Q: The target is an ABM domain-containing protein from Actinomycetes, possibly just one domain of it: MAEEIIVSGWMDYEPGDRHTMLAALVELGRRTREEEPGCLDYAMTADPTDERRIRVYEHWTSRQALDEHFATPHIKDFRTAVAGLTRVRVSLTAHTVAASHPMR

The starting binder is this nanobody: QVQLVESGGGMVQPGGSLRLSCAASGFTFSYYDMSWVRRAPGKGPEWVSTIYWYLGLTSYADSVKGRFTISRDNAKNTLYLQMNSLKPEDTALYYCATGPSEDADEFDHWGQGTQVTVSS

How does it sit?

A: All structures here are predicted, and each verdict on binding is computed from them, not measured. Numbering runs sequentially along each chain, without an antibody scheme.

CDR2 makes most of the contacts. The binder's Trp53 and Tyr54 rest against target Phe70 and Leu92, while Tyr54 also reaches target Val7 and Met11 and hydrogen-bonds to Glu58. Binder Leu55 and Leu57 meet target Phe78, with a backbone hydrogen bond from Leu55 to target Arg79, and binder Tyr52 lies against target Arg87. In CDR1, Ser30 hydrogen-bonds to target Asp67 and Tyr31 leans on target Arg63.

Q: Y52L replaces the binder tyrosine lying against target Arg87. Is predicted binding up, down or flat?

A: Up, by a lot, and this mutant becomes the parent. Leu52 keeps target Arg87 and adds Val90. Binder Trp53 gains target Thr93, and binder Leu55 gains target Leu28 and Phe70. The smaller hydrophobic side chain may let the whole loop settle closer.

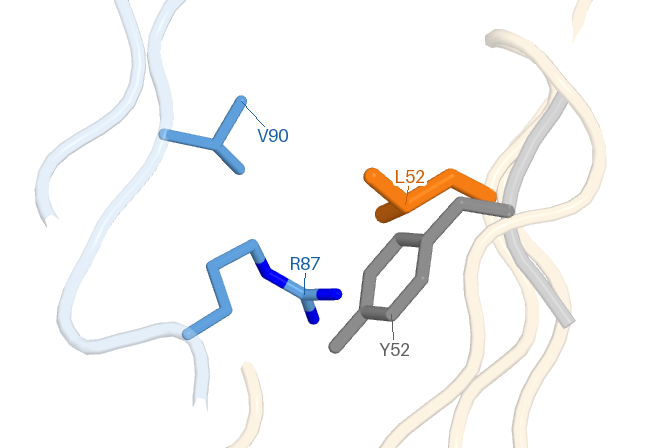
Y52L beside target Arg87 and Val90, with the old side chain gray, the new one orange and target residues blue. Here and below, any dashes link polar atoms that lie close in one sampled model; some don't hold up in repeat predictions, and the text doesn't count them.

Q: Binder Trp53 now touches target Val7, Phe70, Leu92, Thr93 and Ala94, while binder Thr58 grazes target Arg87. Should W53H+T58Q go into the affinity-maturation round?

A: No; it seems to undermine predicted binding. His53 only brushes target Arg63 and Phe70, Gln58 stays marginal, and binder Tyr54 loses target Val7. Histidine is probably too small and polar to cover this largely hydrophobic patch, though its effect is not isolated.

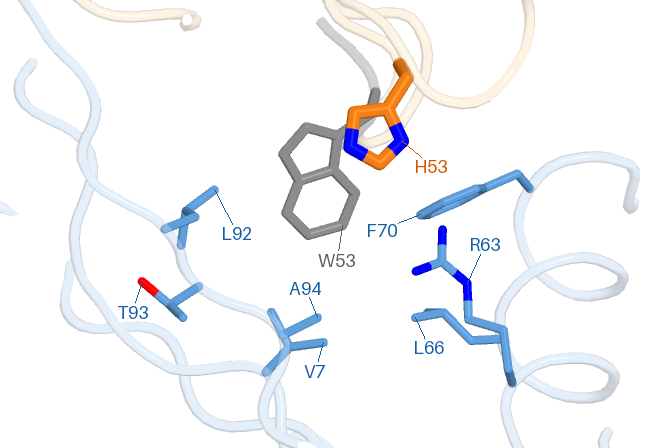
W53H with target Val7, Arg63, Phe70 and Leu92 to Ala94.

Q: Binder Leu52 contacts target Arg87 and Val90, and binder Leu57 contacts target Met21 and Phe78. What happens with L52D+L57D?

A: Predicted binding gets much weaker, and the nanobody cannot be placed reliably. Despite the arginine nearby, stripping water from two carboxylates to set them against nonpolar side chains is likely costly.

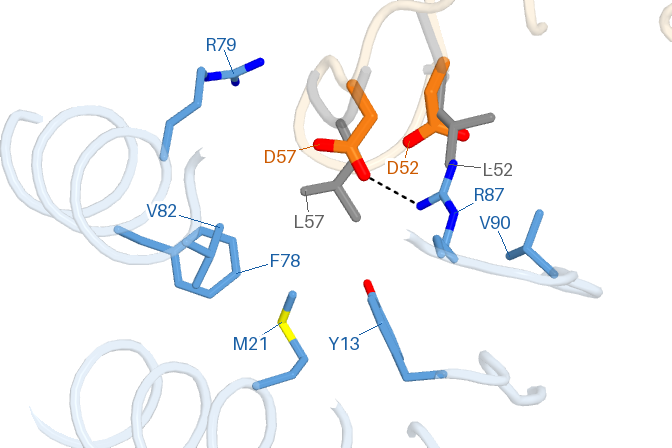
L52D+L57D with target Met21, Phe78, Arg87 and Val90.

Q: L52F+T58P changes that same Leu52, plus the threonine skimming target Arg87. Up, down or flat?

A: Down, in the prediction. Phe52 keeps target Arg87 and Val90 and adds Leu92, but Pro58 makes no lasting contact, and binder Trp53 loses target Val7 and Thr93. The ring may crowd the tryptophan, or proline may distort the backbone.

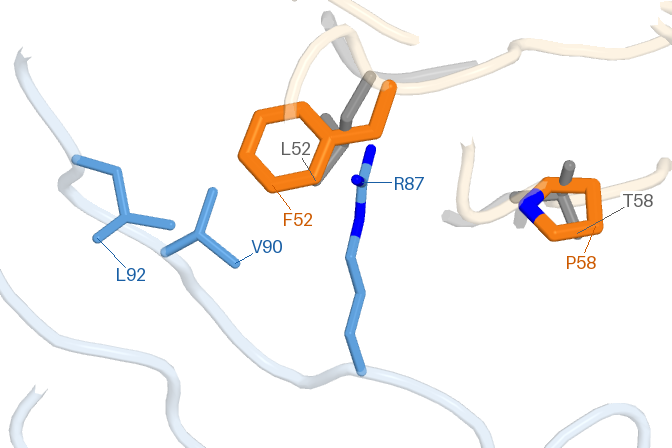
L52F+T58P with target Arg87, Val90 and Leu92.

Q: Binder Leu55 sits against target Leu28, Phe70 and Phe78, and Glu102 in CDR3 just reaches target Arg87. Is L55M+E102S worth carrying forward?

A: Yes; it is predicted to boost binding, and both substitutions join the parent. Met55 keeps the leucine's contacts, including the backbone bond to target Arg79, and adds target Ile75. Ser102 has no consistent partner. Flexible methionine may fit these helical residues better, though removing the glutamate could also contribute.

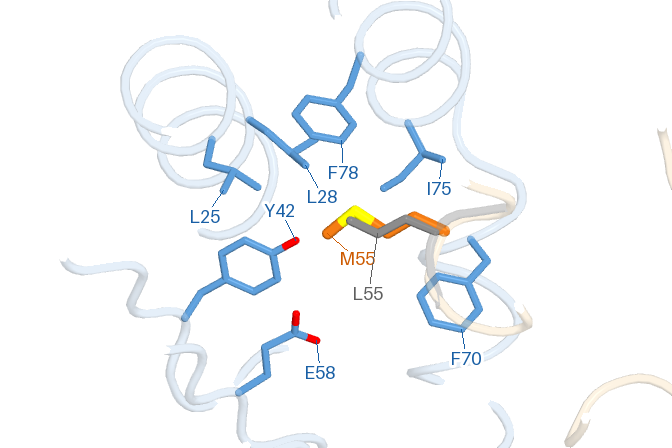
L55M among target Leu28, Phe70, Ile75 and Phe78.

Q: Binder Leu57 rests on target Phe78. What happens if we go with L57I?

A: Modelled binding gets weaker. Ile57 still touches Phe78, so the contacts don't explain it. Branching closer to the backbone may suit this position less well.

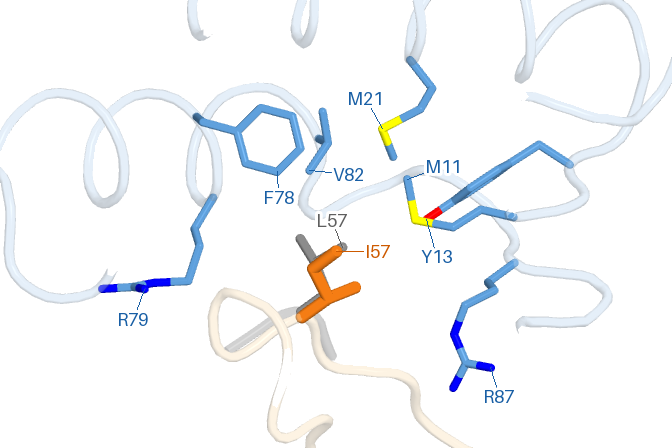
L57I with target Met21, Phe78, Arg79 and Val82.

Q: T28D+Y32T+D33S+F107L changes three CDR1 residues and one in CDR3, none in stable contact with the target. Which way does predicted binding move?

A: Up, and this mutant is the new parent. Asp28 forms a salt bridge with target Arg63, while binder Tyr31 gains target Leu66 and Ala94 and a hydrogen bond to Asp67. The other three new residues remain unengaged. The charge pair is a plausible cause, but any of the four could help by reshaping the loops.

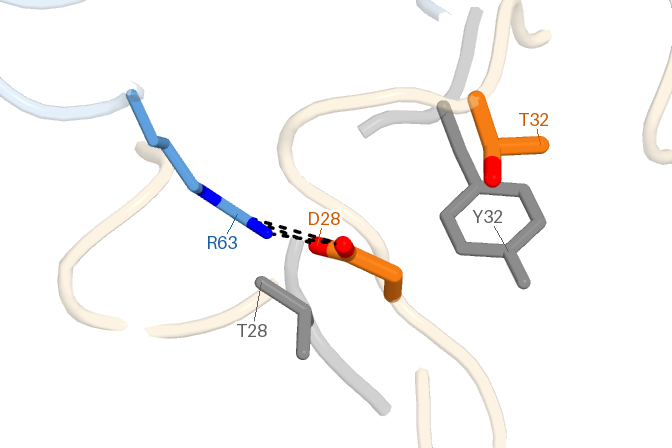
T28D+Y32T with target Arg63.

Q: Binder Asp28 now pairs with target Arg63, and binder Pro100 lies on target Val90. Does D28S+P100A belong in the maturation round?

A: No; it is expected to undermine binding severely. Ser28 loses the salt bridge, and Ala100 hardly reaches Val90. Binder Tyr31 gains a hydrogen bond to target Arg63 but gives up Leu66 and its bond to Asp67. Both CDR1 and CDR3 seem to lose support.

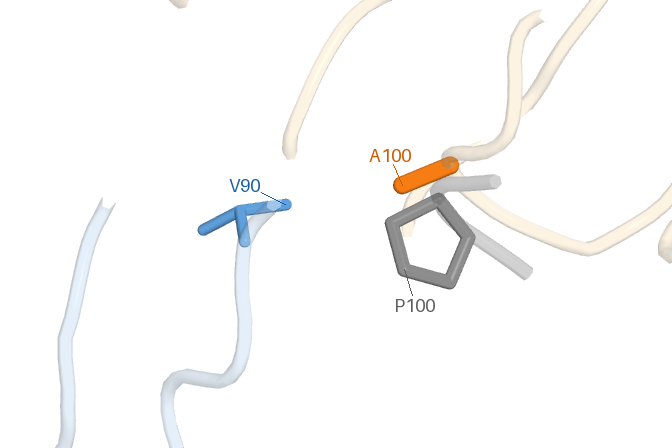
P100A beside target Val90.

Q: Binder Ser30 grazes target Arg63, and binder Ser59 hydrogen-bonds to target Arg87. The CDR2 leucines cover target Arg87, Val90 and Phe78. What does S30L+L52I+L57D+S59T do?

A: Computed binding becomes far weaker. Leu30 gains packing and a backbone hydrogen bond with target Arg63, and Asp57 forms salt bridges with target Arg79 and Arg87. However, Ile52 and Thr59 disengage, binder Asp28 loses its salt bridge, and binder Tyr31 loses target Leu66 and Asp67. The new polar contacts apparently cannot repay those losses.

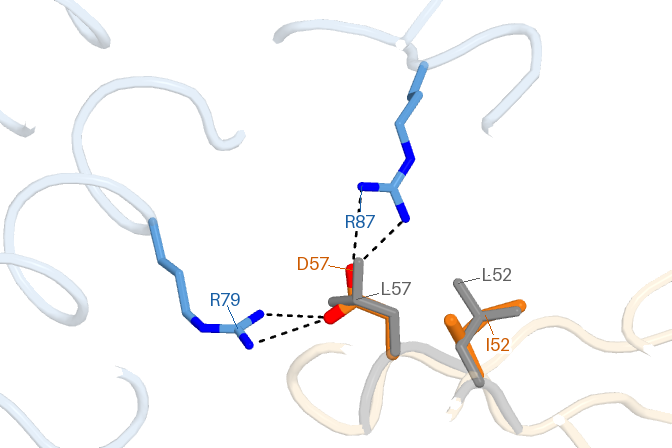
L52I+L57D with target Arg79 and Arg87, the old binder overlaid on the new pose.

Q: Binder Tyr31 engages target Arg63, Leu66, Asp67 and Ala94, and binder Trp53 covers its hydrophobic patch. Binder Thr58 and Ser101 skim target Arg87 and Arg89, respectively. Up, down or flat after Y31H+W53I+T58Q+S101Y?

A: Sharply down, by prediction. His31 holds no contact, Ile53 merely brushes target Phe70, and Gln58 and Tyr101 stay peripheral. Binder Asp28 loses its salt bridge, although binder Lys65 gains hydrogen bonds to target Gly84 and Thr86. Losing two broad aromatic surfaces is the likeliest cause.

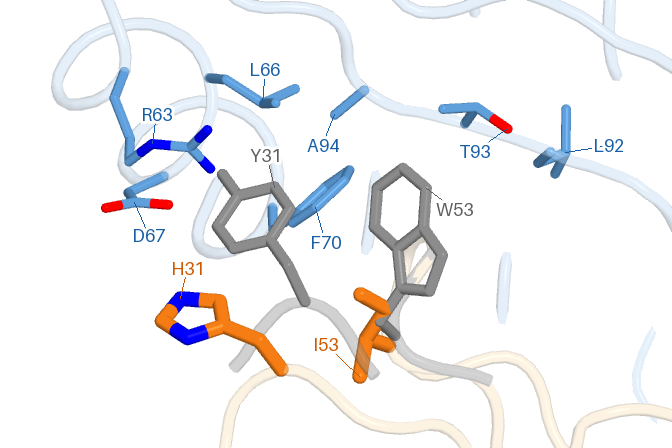
Y31H+W53I with target Arg63, Leu66, Asp67, Phe70 and Leu92.

Q: Y31E+M55I+L57S+S101W again alters binder Tyr31 and Ser101, along with Met55 and Leu57, which share target Phe78. Should it go forward?

A: No; predicted binding suffers greatly. No dependable pose emerges, so there are no new contacts to interpret. Changing three packing residues at once, two to charged or polar ones, probably removes too much hydrophobic contact.

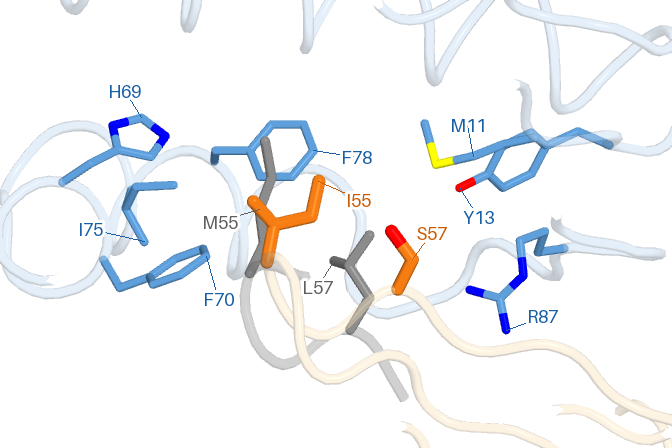
M55I+L57S with target Phe70, Ile75 and Phe78.

Q: D28G+S30G removes the binder's salt bridge to target Arg63 and a serine that lightly touches it. What happens to binding?

A: It is predicted to get much weaker. Neither glycine holds on to the target, and binder Tyr31 loses its bond to target Asp67. In CDR3, Pro100 leaves target Val90 and Glu106 loses a salt bridge with target Arg89. Besides deleting a charge, the glycines may loosen CDR1 enough to unsettle the wider interface.

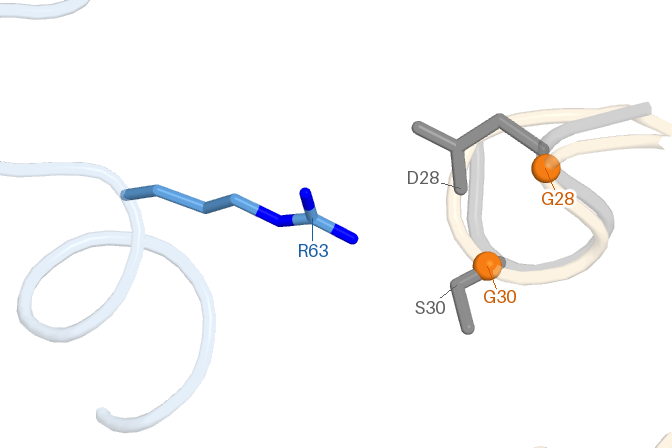
D28G+S30G with target Arg63.

Q: Binder Tyr31 lies along the target helix bearing Asp67, and binder Met55 meets target Leu28, Phe70, Ile75 and Phe78. Does Y31H+M55A send predicted binding up, down or nowhere?

A: Down. His31 keeps target Arg63 and the Asp67 bond, but not Leu66 or Ala94. Ala55 retains both phenylalanines and the backbone bond, but not target Leu28 or Ile75. Binder Pro100 also loses target Val90. The smaller side chains seem to fill the site less completely.

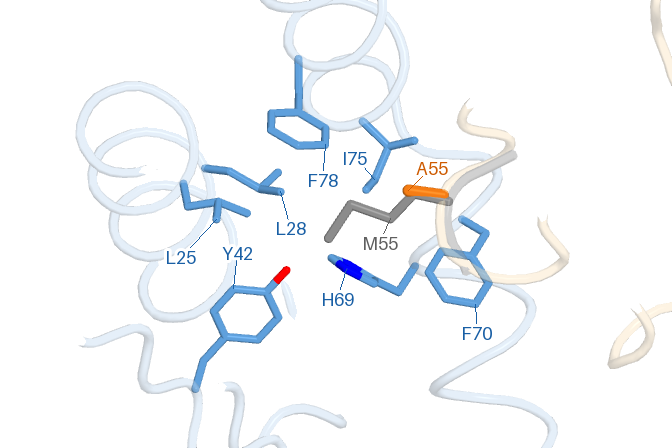
M55A among target Leu28, Phe70, Ile75 and Phe78.

Q: Binder Trp53 spans the patch around target Phe70 and Leu92, and binder Leu57 touches target Phe78. Is W53L+L57K one for the maturation round?

A: No; it badly undermines modelled binding, leaving the nanobody's position uncertain. Leucine probably cannot match tryptophan's breadth, and lysine may be repelled by target Arg79 and Arg87.

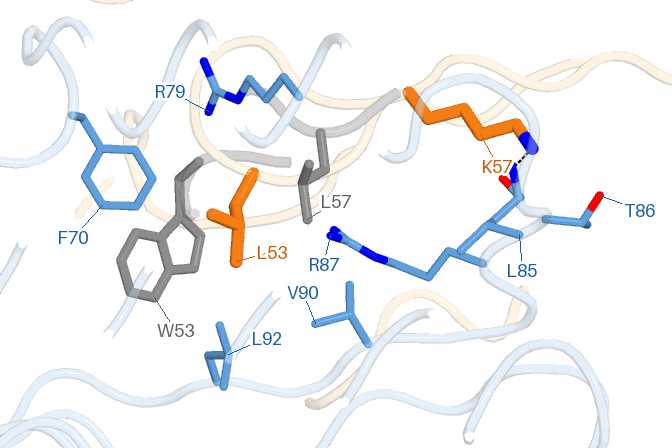
W53L+L57K with target Phe70, Arg79, Arg87 and Leu92.

Q: Binder Met55 nestles among the target's hydrophobic helical residues, while binder Ser102 has no regular partner. What comes of M55F+S102V?

A: Expected binding gets far weaker. Phe55 keeps methionine's contacts and even adds target Leu25, Val102 stays free, and binder Pro100 loses target Val90. These contacts hardly explain so large a drop. The rigid ring may fit awkwardly, or valine may disturb CDR3.

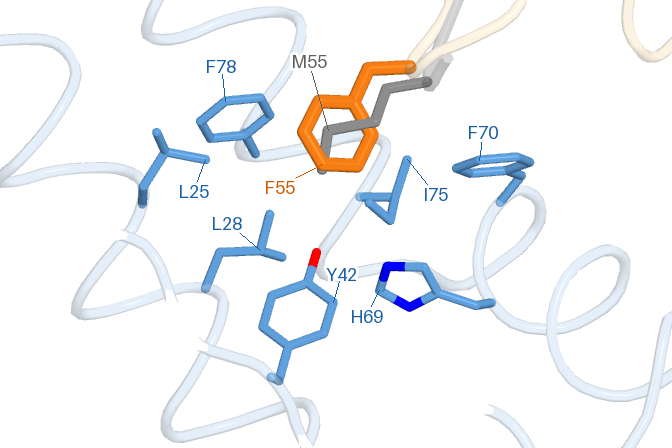
M55F among target Leu25, Leu28, Phe70, Ile75 and Phe78.

Q: Y31T+L57D+T58E+E106T replaces the binder's tyrosine at target Asp67, its leucine on Phe78, its threonine near Arg87 and its glutamate paired with Arg89. Up, down or flat?

A: Far down in predicted binding, and the pose shifts. Thr31 touches only target Ala94, Glu58 stays marginal and Thr106 disengages. Asp57 pairs with target Arg79 and Arg87, and binder Trp53 and Ser102 gain hydrogen bonds to the target backbone. Yet binder Asp28 loses target Arg63, binder Tyr54 loses target Met11, and binder Met55 loses target Leu28. Again, added polar contacts seem a poor trade.

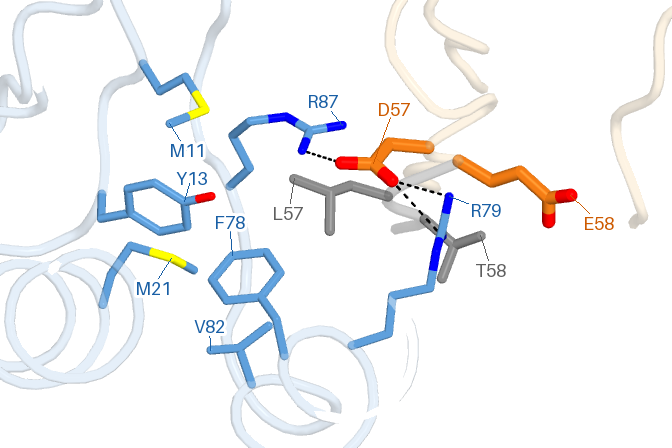
L57D+T58E with target Phe78, Arg79 and Arg87.

Q: Which design comes out best overall?

A: The one carrying T28D+Y32T+D33S+Y52L+L55M+E102S+F107L. It has a confidently modelled interface and is predicted to bind far better than the start: QVQLVESGGGMVQPGGSLRLSCAASGFDFSYTSMSWVRRAPGKGPEWVSTILWYMGLTSYADSVKGRFTISRDNAKNTLYLQMNSLKPEDTALYYCATGPSSDADELDHWGQGTQVTVSS

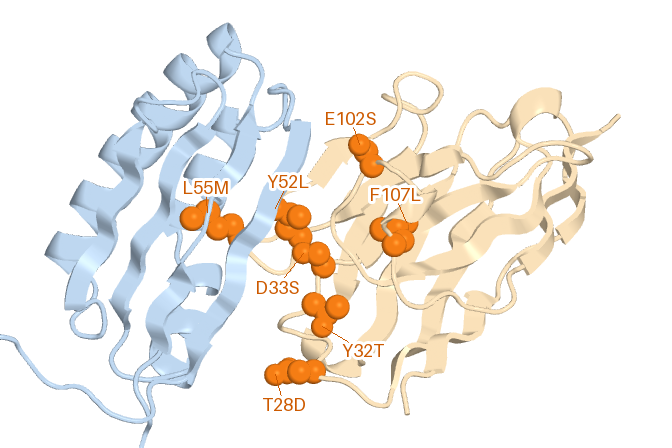
The final complex, with the target pale blue, the binder pale orange and side chains that differ from the start as orange spheres.

Q: So what does this target want from a binder?

A: The predictions favor a hydrophobic CDR2 with closely matched shapes. That means leucine at 52 against target Arg87 and Val90, a broad tryptophan at 53 over target Phe70 and Leu92, flexible methionine at 55 reaching target Ile75, and leucine at 57 on target Phe78. Binder Tyr54 packs widely and bonds to target Glu58, though no mutant tests it.

Around that core, they favor acidic binder residues at 28 and 106, facing target Arg63 and Arg89. Binder Tyr31, Ser59 and Pro100 add contacts with target Asp67, Arg87 and Val90, respectively.

They disfavor mutants that shrink binder Tyr31 or Trp53, remove Asp28, put charge at 52 or 57, or swap Met55 for alanine, isoleucine or phenylalanine. Only Y52L and L57I are isolated, so the other preferences are inferred from combinations. Extra contacts alone are a poor guide, since several mutants gain salt bridges or packing while their predicted binding falls.